A phenylalanine on one of the target's helices sat in the midst of the binding site, within reach of two loops of the starting nanobody. The target was a VapC family toxin from a type II toxin-antitoxin system of an unclassified Spirochaetota bacterium. Every structure and outcome here was predicted by computer, with binding judged from a modelled interface and never measured.

Target sequence: MKALDTNIIIRFLVNDDRKQGEAVKTLFIKAERRGESFFISNTVLLETIYVLDSVYEYDRQEILNALELMSMMKILVFENPVVVHDLIRSGRKSTVELEDLLVGLIAREHGCETTITFDKKAAASKLFEMLR

Starting nanobody, numbered sequentially along its chain: QVQLVESGGRLVQTGGSLRLSCAASGDTLSTYNTGWFRQAPGKEREFVAAILWFLGKSYYADSVAGRFTISRDNAKNTVALQMNSLKPEDTAIYYCAAVLDGVLNRRNLYWGQGTQVTVSS

Backbone model:
């Protein structure tokens, strides 16, 4: 099993480079035919959200819709599938930044009670608690 | 470039079935990623189902998986949504969408006008 870097995911989602976009489609077609999959780490997931938001300026719902589609694709294997599903559901209900939700959800999946933060906005979620 | 027109929305009873159709003109859908979204009053538009053309695979939101089926008829240039075991929470305006190149490509994202589905108890 091979892993995907963030730029592969971005070319799949945005397709702002025709040559690279076609190469990614070919890569995914081959994997689908062979019953193969690619690994997506939490680091790559976090960077993908950041790039879509800050570089491409997609809105929250557009990013969540893209993540939801990706979570259903059998050729994509996320490091923590439960965290991805929780991120999508919590992200649609909350105004907390998606990156913060991901940080807190990863910690909770590892058995942490909360994540300590100075960020008042993040602490609106029960995933976090303020350090005073 | 492509124009999308939904049809088939109507009032149905809980547990009923309904088939929505989306007819395309101005271009062929065979190389578009196509899908259905829905919007209930006072809520954001949410994903329902999609087909990625290059993979030939269909994907469904958890809330409709096992009940809804998306299909494409390239000869008729249409996308359909078969909706079974309907529930009151399925009440919404249903929109057909098509994207040429990518999934988030706003420059080539096209929407239909919507068709109202109402599920009564």
């Amino acid at each position: 099993m091979k892993a995907l870097d963030t730029n592969i995911i971005i070319r799949f989602l945005v397709n702002d480079d025709r040559k690279q976009g076609e190469a990614v489609k070919t890569l995914f077609i081959k994997a689908e035919r062979r019953g193969e999959s690619f690994f997506i780490s939490n680091t790559v997931l976090l960077e993908t959200i950041y790039v879509l938001d800050s570089v491409y300026e997609y809105d929250r719902q557009e990013i969540l819709n893209a993540l939801e589609l990706m979570s259903m694709m059998k050729i994509l294997v996320f490091e923590n599938p439960v965290v991805v599903h929780d991120l999508i559901r919590s992200g649609r209900k909350s105004t907390v930044e998606l990156e913060d939700l991901l940080v807190g959800l990863i910690a909770r999946e590892h058995g942490c009670e909360t994540t300590i933060t100075f960020d008042k906005k993040a602490a609106a979620s029960k995933l976090f608690e303020m350090l005073r | 470039q492509v124009q999308l027109v939904e049809s088939g929305g109507r009032l149905v009873q809980t547990g009923g079935s309904l088939r929505l159709s989306c007819a395309a003109s101005g271009d062929t859908l065979s190389t578009y990623n196509t899908g259905w979204f829905r919007q209930a009053p006072g809520k954001e538009r949410e994903f329902v189902a999609a087909i990625l053309w290059f993979l030939g695979k269909s994907y469904y939101a958890d809330s409709v998986a096992g009940r809804f089926t998306i299909s494409r008829d390239n000869a008729k240039n249409t996308v359909a949504l078969q909706m079974n075991s309907l529930k009151p929470e399925d009440t919404a305006i249903y929109y057909c969408a098509a994207v040429l190149d990518g999934v988030l490509n706003r420059r080539n994202l096209y929407w239909g006008q919507g068709t109202q589905v109402t599920v009564s108890s």

That phenylalanine, F12, formed a nonpolar surface with the target's F28, I29, L69, M72 and M73, which the binder covered mainly with CDR2. The binder's CDR3 ran along target L13 toward Y58 and E62, while its framework residues F37 and F47 rested on the helix bearing N65 and E68. Each mutant carried one edit to the best design so far and was compared with that design.

## Mutant 1: L104V

The CDR3 edit L104V left the modelled interface essentially unchanged. Leucine had lain against the target's L13, L52, Y58, E62 and A66. The shorter valine no longer reached L52 or E62, but it kept the backbone hydrogen bonds to L13 and Y58, and binder N105 gained one to the backbone of target V14. These may have offset the lost packing. Leucine was retained.

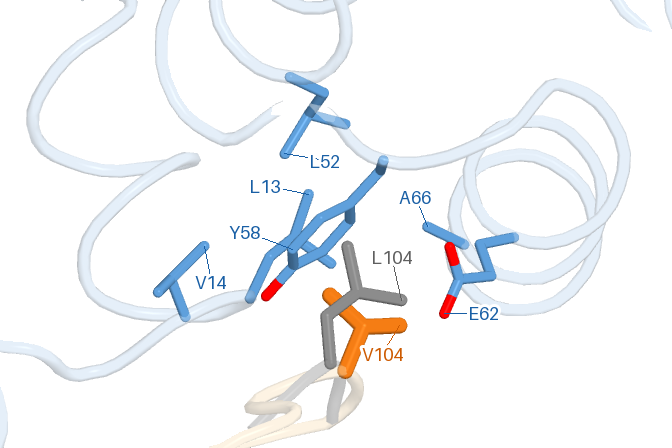
L104V beside target L13, V14, L52, Y58, E62 and A66, with the old side chain in gray, the new one in orange and target residues in blue. These views use one predicted model apiece and draw its polar contacts as dashes; the text goes by what most predictions agree on, which may be fewer bonds.

## Mutant 2: F54W

With F54W in CDR2, the modelled interface improved. Tryptophan met the same target residues as phenylalanine: F12, K25, F28 and I29. Its broader ring system probably covered more of this patch, where even the lysine offered a hydrocarbon stem to lean on. The edit was carried forward.

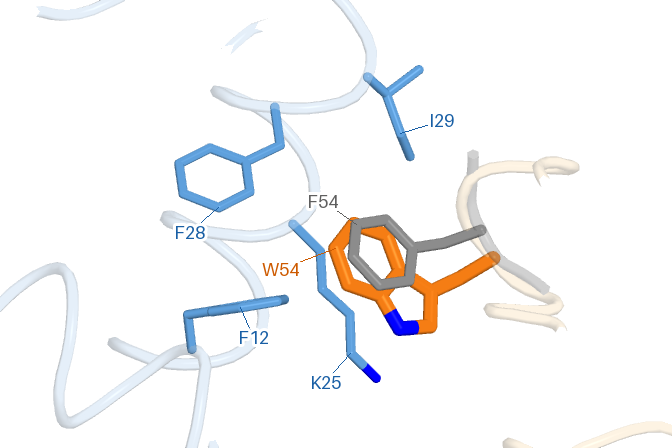
F54W among target F12, K25, F28 and I29.

## Mutant 3: Y59V

Y59V was computed to be strongly unfavorable. The CDR2 tyrosine had rested on the target's L69, M72 and M73, and with valine the model found no reliable placement for the binder. Valine is nonpolar, but was presumably too short to replace a ring across that surface. Tyrosine stayed.

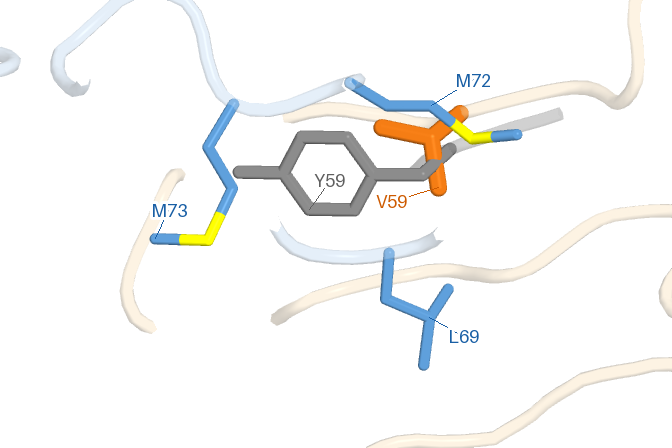
Y59V next to target L69, M72 and M73.

## Mutant 4: V103Y

The modelled interface deteriorated sharply with V103Y. This CDR3 valine had fitted among target F12, L13 and L69 while its backbone hydrogen-bonded to that of L13. The tyrosine mutant yielded no dependable complex, suggesting that a large ring was hard to accommodate so close to the target's main chain. The edit was dropped.

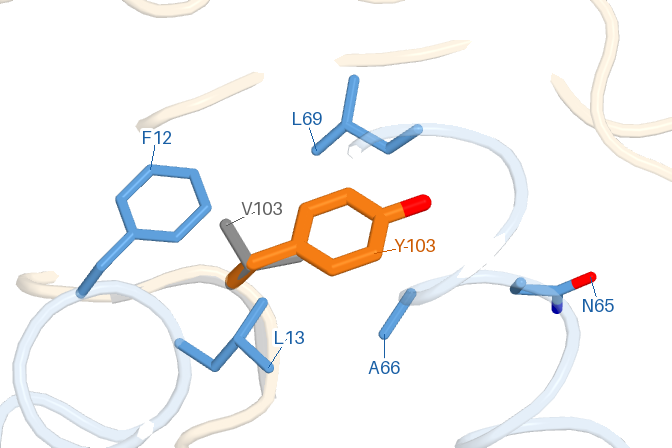
V103Y with target F12, L13, N65, A66 and L69.

## Mutant 5: N105Y

N105Y, also in CDR3, was computed to be unfavorable and was not kept. Asparagine had only brushed the target's L13, V14, N15 and Y58, and tyrosine merely grazed E62. Binder D101 exchanged its packing on target N15 for a hydrogen bond involving the backbone. The ring thus found no real surface to cover, though these small shifts did not clearly explain the decline.

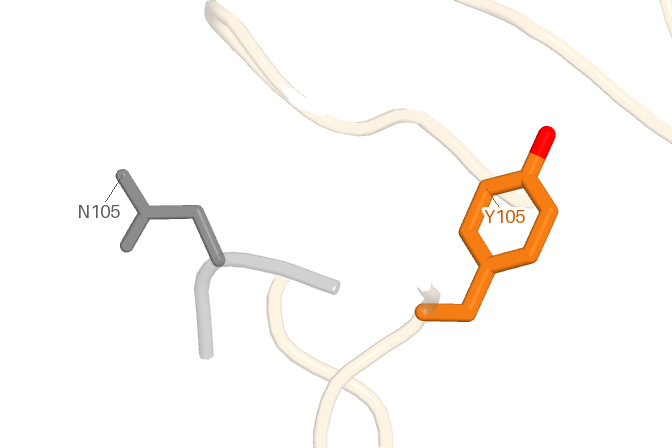
N105Y, with the old binder laid onto the new pose and no target residue near enough to be drawn.

## Mutant 6: L104M

L104M improved the modelled interface. Methionine kept leucine's contacts with target L13, L52, Y58, E62 and A66, along with the backbone hydrogen bonds to L13 and Y58. Since the partners were identical, the gain may have come from a flexible, unbranched chain settling more comfortably among them. The best design so far now held W54 and M104.

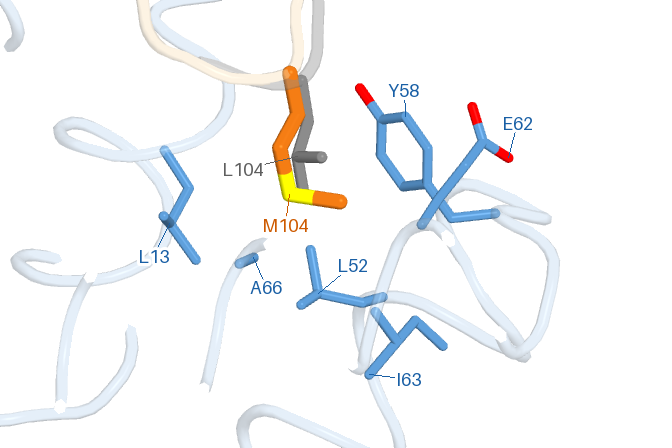
L104M surrounded by target L13, L52, Y58, E62, I63 and A66.

## Mutant 7: D101Q

Under the CDR3 edit D101Q, the modelled interface deteriorated. Glutamine lay against target N15 as aspartate had, while binder M104 and N105 gained contacts with target V14, so the contacts gave no obvious cause. Aspartate had formed a salt bridge with target K25 in the starting design. Although that bridge was absent from the best design so far, the negative charge may still have helped. Aspartate was retained.

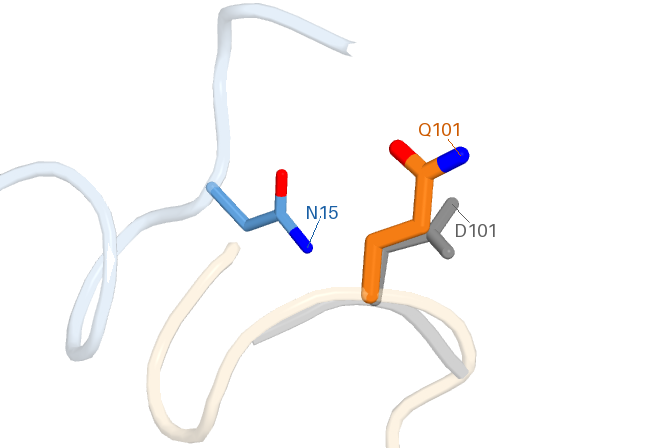
D101Q beside target N15.

## Mutant 8: R106T

The edit R106T was computed to be unfavorable. The CDR3 arginine had lain along target Y58, hydrogen-bonded to the backbone of E57 and formed a salt bridge with E62. Threonine kept only the Y58 contact. Losing a long, positive side chain at this acidic edge probably cost more than a renewed bridge between binder D101 and target K25 returned. Arginine stayed.

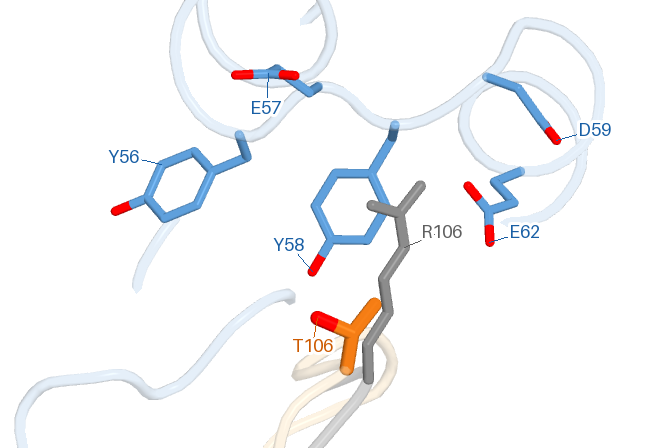
R106T near target Y56, E57, Y58, D59 and E62.

## Mutant 9: L55T

L55T caused a large deterioration in the modelled interface and was discarded. The CDR2 leucine had covered target F28, I29 and E32, whereas the threonine mutant could not be placed with confidence. Shorter and more polar, threonine was probably unable to shield the phenylalanine and isoleucine.

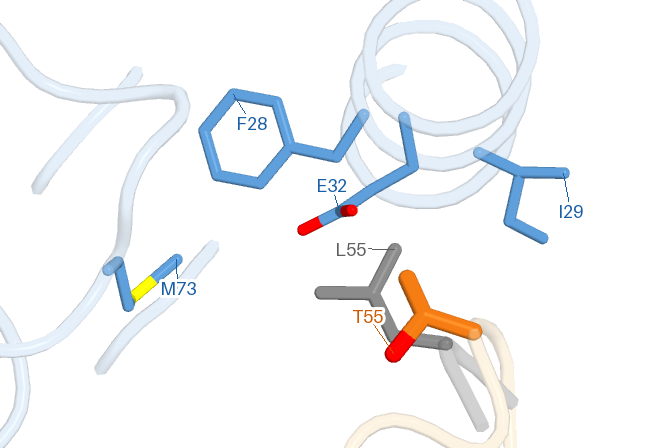
L55T facing target F28, I29, E32 and M73.

## Mutant 10: W54F

The reversal W54F, now in the presence of M104, was computed to be unfavorable. Phenylalanine still met target F12, K25 and I29 but lost F28. Binder L52 picked up target M73 and binder N105 bonded to the backbone of V14, without making up the difference. The result again pointed to the value of the larger ring, and tryptophan remained.

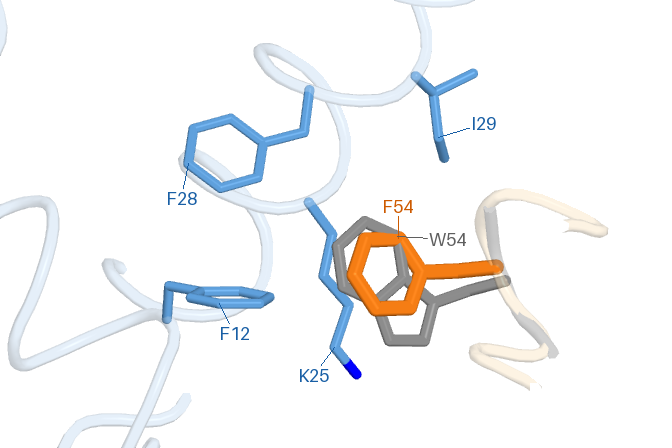
W54F against target F12, K25, F28 and I29.

## Mutant 11: V103Y

Tried again, this time alongside M104, V103Y made the modelled interface deteriorate markedly. Here the model did place the binder. Tyrosine kept the backbone bond to target L13 and touched L13, A66 and L69, but lost valine's contact with F12. Binder D101 paired with target K25 while also nearing the like-charged E22, and binder N105 bonded to the backbone of V14. The ring may have disturbed the seating of the loop, and valine was kept.

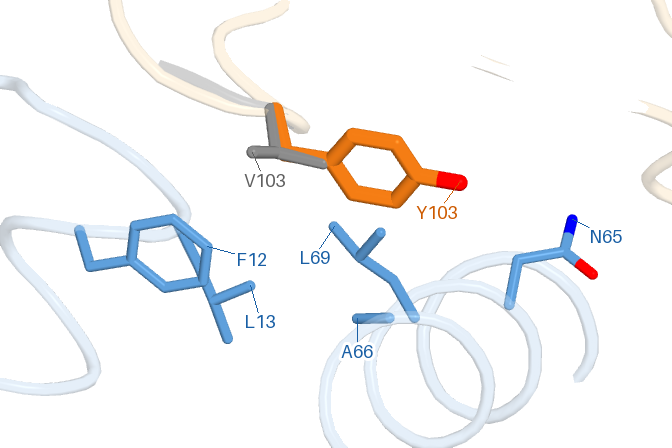
V103Y in the M104 background, with target F12, L13, N65, A66 and L69.

## Mutant 12: D101F

D101F was computed to be highly unfavorable. Aspartate had sat against target N15, and with phenylalanine no credible binding arrangement emerged. A bulky nonpolar ring probably suited the polar surroundings of target N15, E22 and K25 poorly. Like glutamine, it also removed the charge. The edit was not adopted.

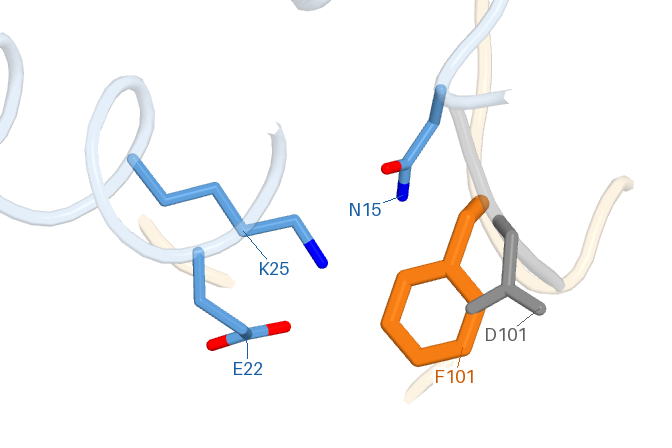
D101F near target N15, E22 and K25, with the mutant laid onto the earlier design's pose.

## Mutant 13: L55V

The modelled interface deteriorated greatly with L55V, and leucine stayed. Valine still touched target E32 but no longer reached F28 or I29. In CDR3, binder V103 lost target F12, M104 gained V14, and D101 came near both K25 and E22. Because nonpolar valine fared badly just as threonine had, leucine's length and shape seemed to matter beyond hydrophobicity alone.

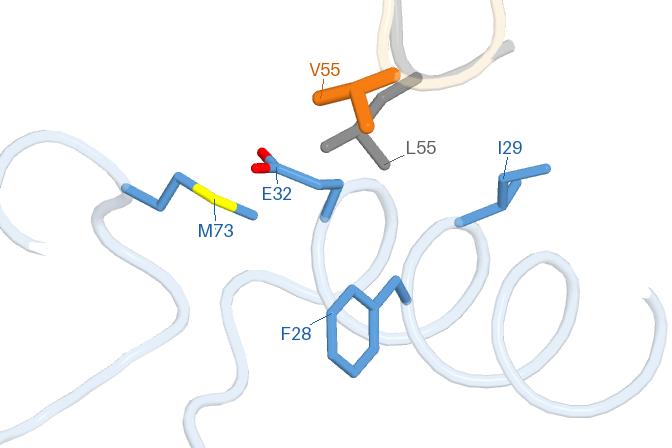
L55V beside target F28, I29, E32 and M73.

## Mutant 14: Y59V

Repeated with M104 in place, Y59V was computed to be very unfavorable. The tyrosine's contacts with target L69, M72 and M73 again gave way to an uncertain complex. The better CDR3 apparently could not compensate for removing this ring, so tyrosine remained.

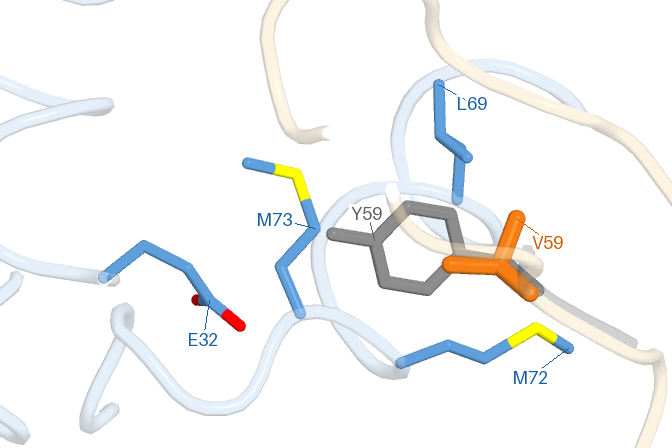
Y59V in the M104 background, with target E32, L69, M72 and M73.

## Mutant 15: L52F

With L52F in the binder's CDR2, the modelled interface deteriorated steeply. Leucine had pressed against target F12, and the phenylalanine mutant had no trustworthy placement. The space bounded by target F12, L69 and M73 may have been too tight for a rigid ring. The edit was set aside.

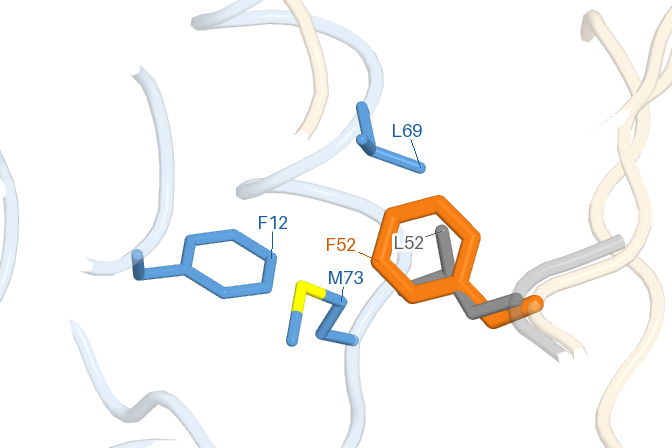
Binder edit L52F among target F12, L69 and M73.

## Mutant 16: K57I

K57I proved strongly unfavorable in the computation. The CDR2 lysine had lain against target E32 and formed a salt bridge with it, while isoleucine left the binder's position unresolved. A nonpolar, branched side chain could not pair with the glutamate, which probably accounted for the loss. Lysine was retained.

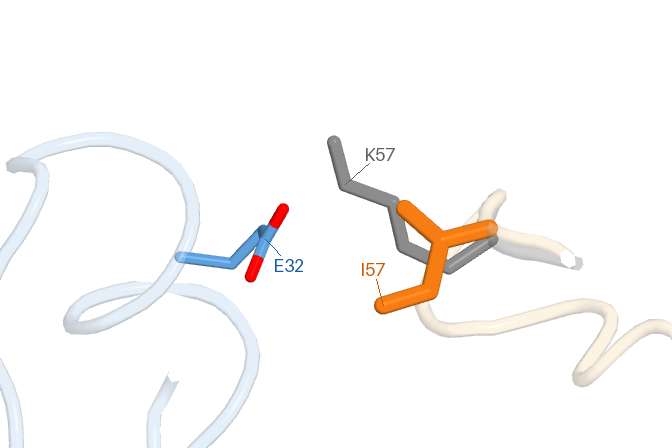
K57I opposite target E32.

## Mutant 17: G102K

A large deterioration of the modelled interface followed G102K. The CDR3 glycine had passed lightly over target F12, L13, V14 and N15, and the lysine mutant produced no convincing complex. Glycine may have supplied the clearance or backbone flexibility that let its neighbors reach L13. It stayed in place.

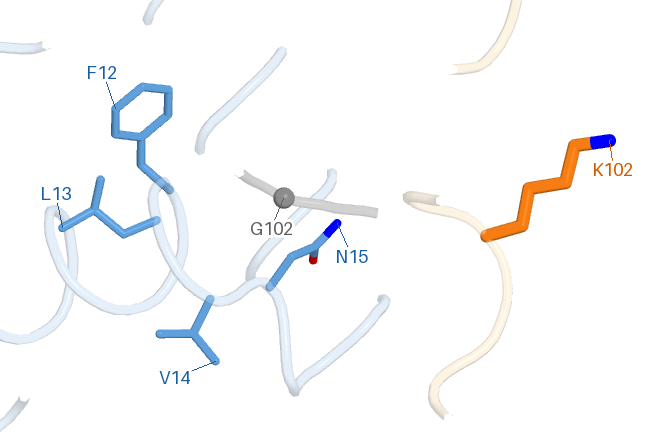
G102K by target F12, L13, V14 and N15, with the mutant laid onto the earlier design's pose.

## Mutant 18: A50V

The CDR2 edit A50V was computed to be favorable and was carried forward. Alanine had made no consistent contact with the target, and valine only just reached L69. Elsewhere, binder D62 gained a hydrogen bond involving the backbone with target E68, and binder N105 and R106 bonded to the backbones of target V14 and Y56, respectively. Binder V103 lost target F12. The added bulk may have acted indirectly, by adjusting how the binder sat.

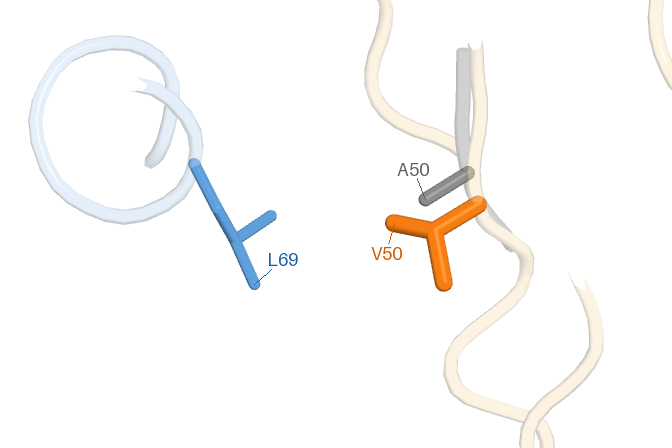
A50V near target L69.

## What the predictions favored

The best design overall combined A50V, F54W and L104M. Its modelled interface was far better than that of the start and was predicted with confidence.

Final nanobody: QVQLVESGGRLVQTGGSLRLSCAASGDTLSTYNTGWFRQAPGKEREFVAVILWWLGKSYYADSVAGRFTISRDNAKNTVALQMNSLKPEDTAIYYCAAVLDGVMNRRNLYWGQGTQVTVSS

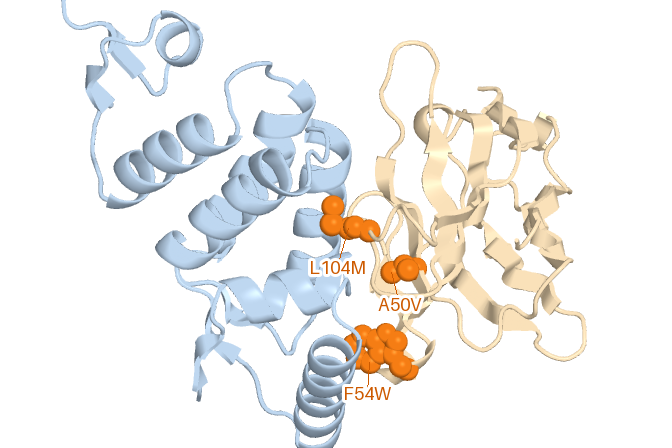
The final complex, with the target in pale blue, the binder in pale orange and side chains that differ from the start as orange spheres.

In CDR2, the predictions favored nonpolar side chains matched in size to each part of the target. These were tryptophan at 54 over F12, K25, F28 and I29, leucine at 55 against F28 and I29, and tyrosine at 59 across L69, M72 and M73. Leucine at 52 suited target F12, and valine was preferred to alanine at 50.

In CDR3, they favored glycine at 102, compact valine at 103 and methionine at 104, with the backbones of the last two bonded to target L13. Positive side chains were preferred at the acidic edges, with binder K57 facing target E32 and binder R106 facing target E62. Aspartate was preferred at 101, near target N15 and K25.

The changes to avoid, by these predictions, were short branched side chains at binder positions 55 and 59, a smaller ring at 54, aromatic rings at 52, 101, 103 and 105, a long side chain at 102, and loss of the charges at 57, 101 and 106.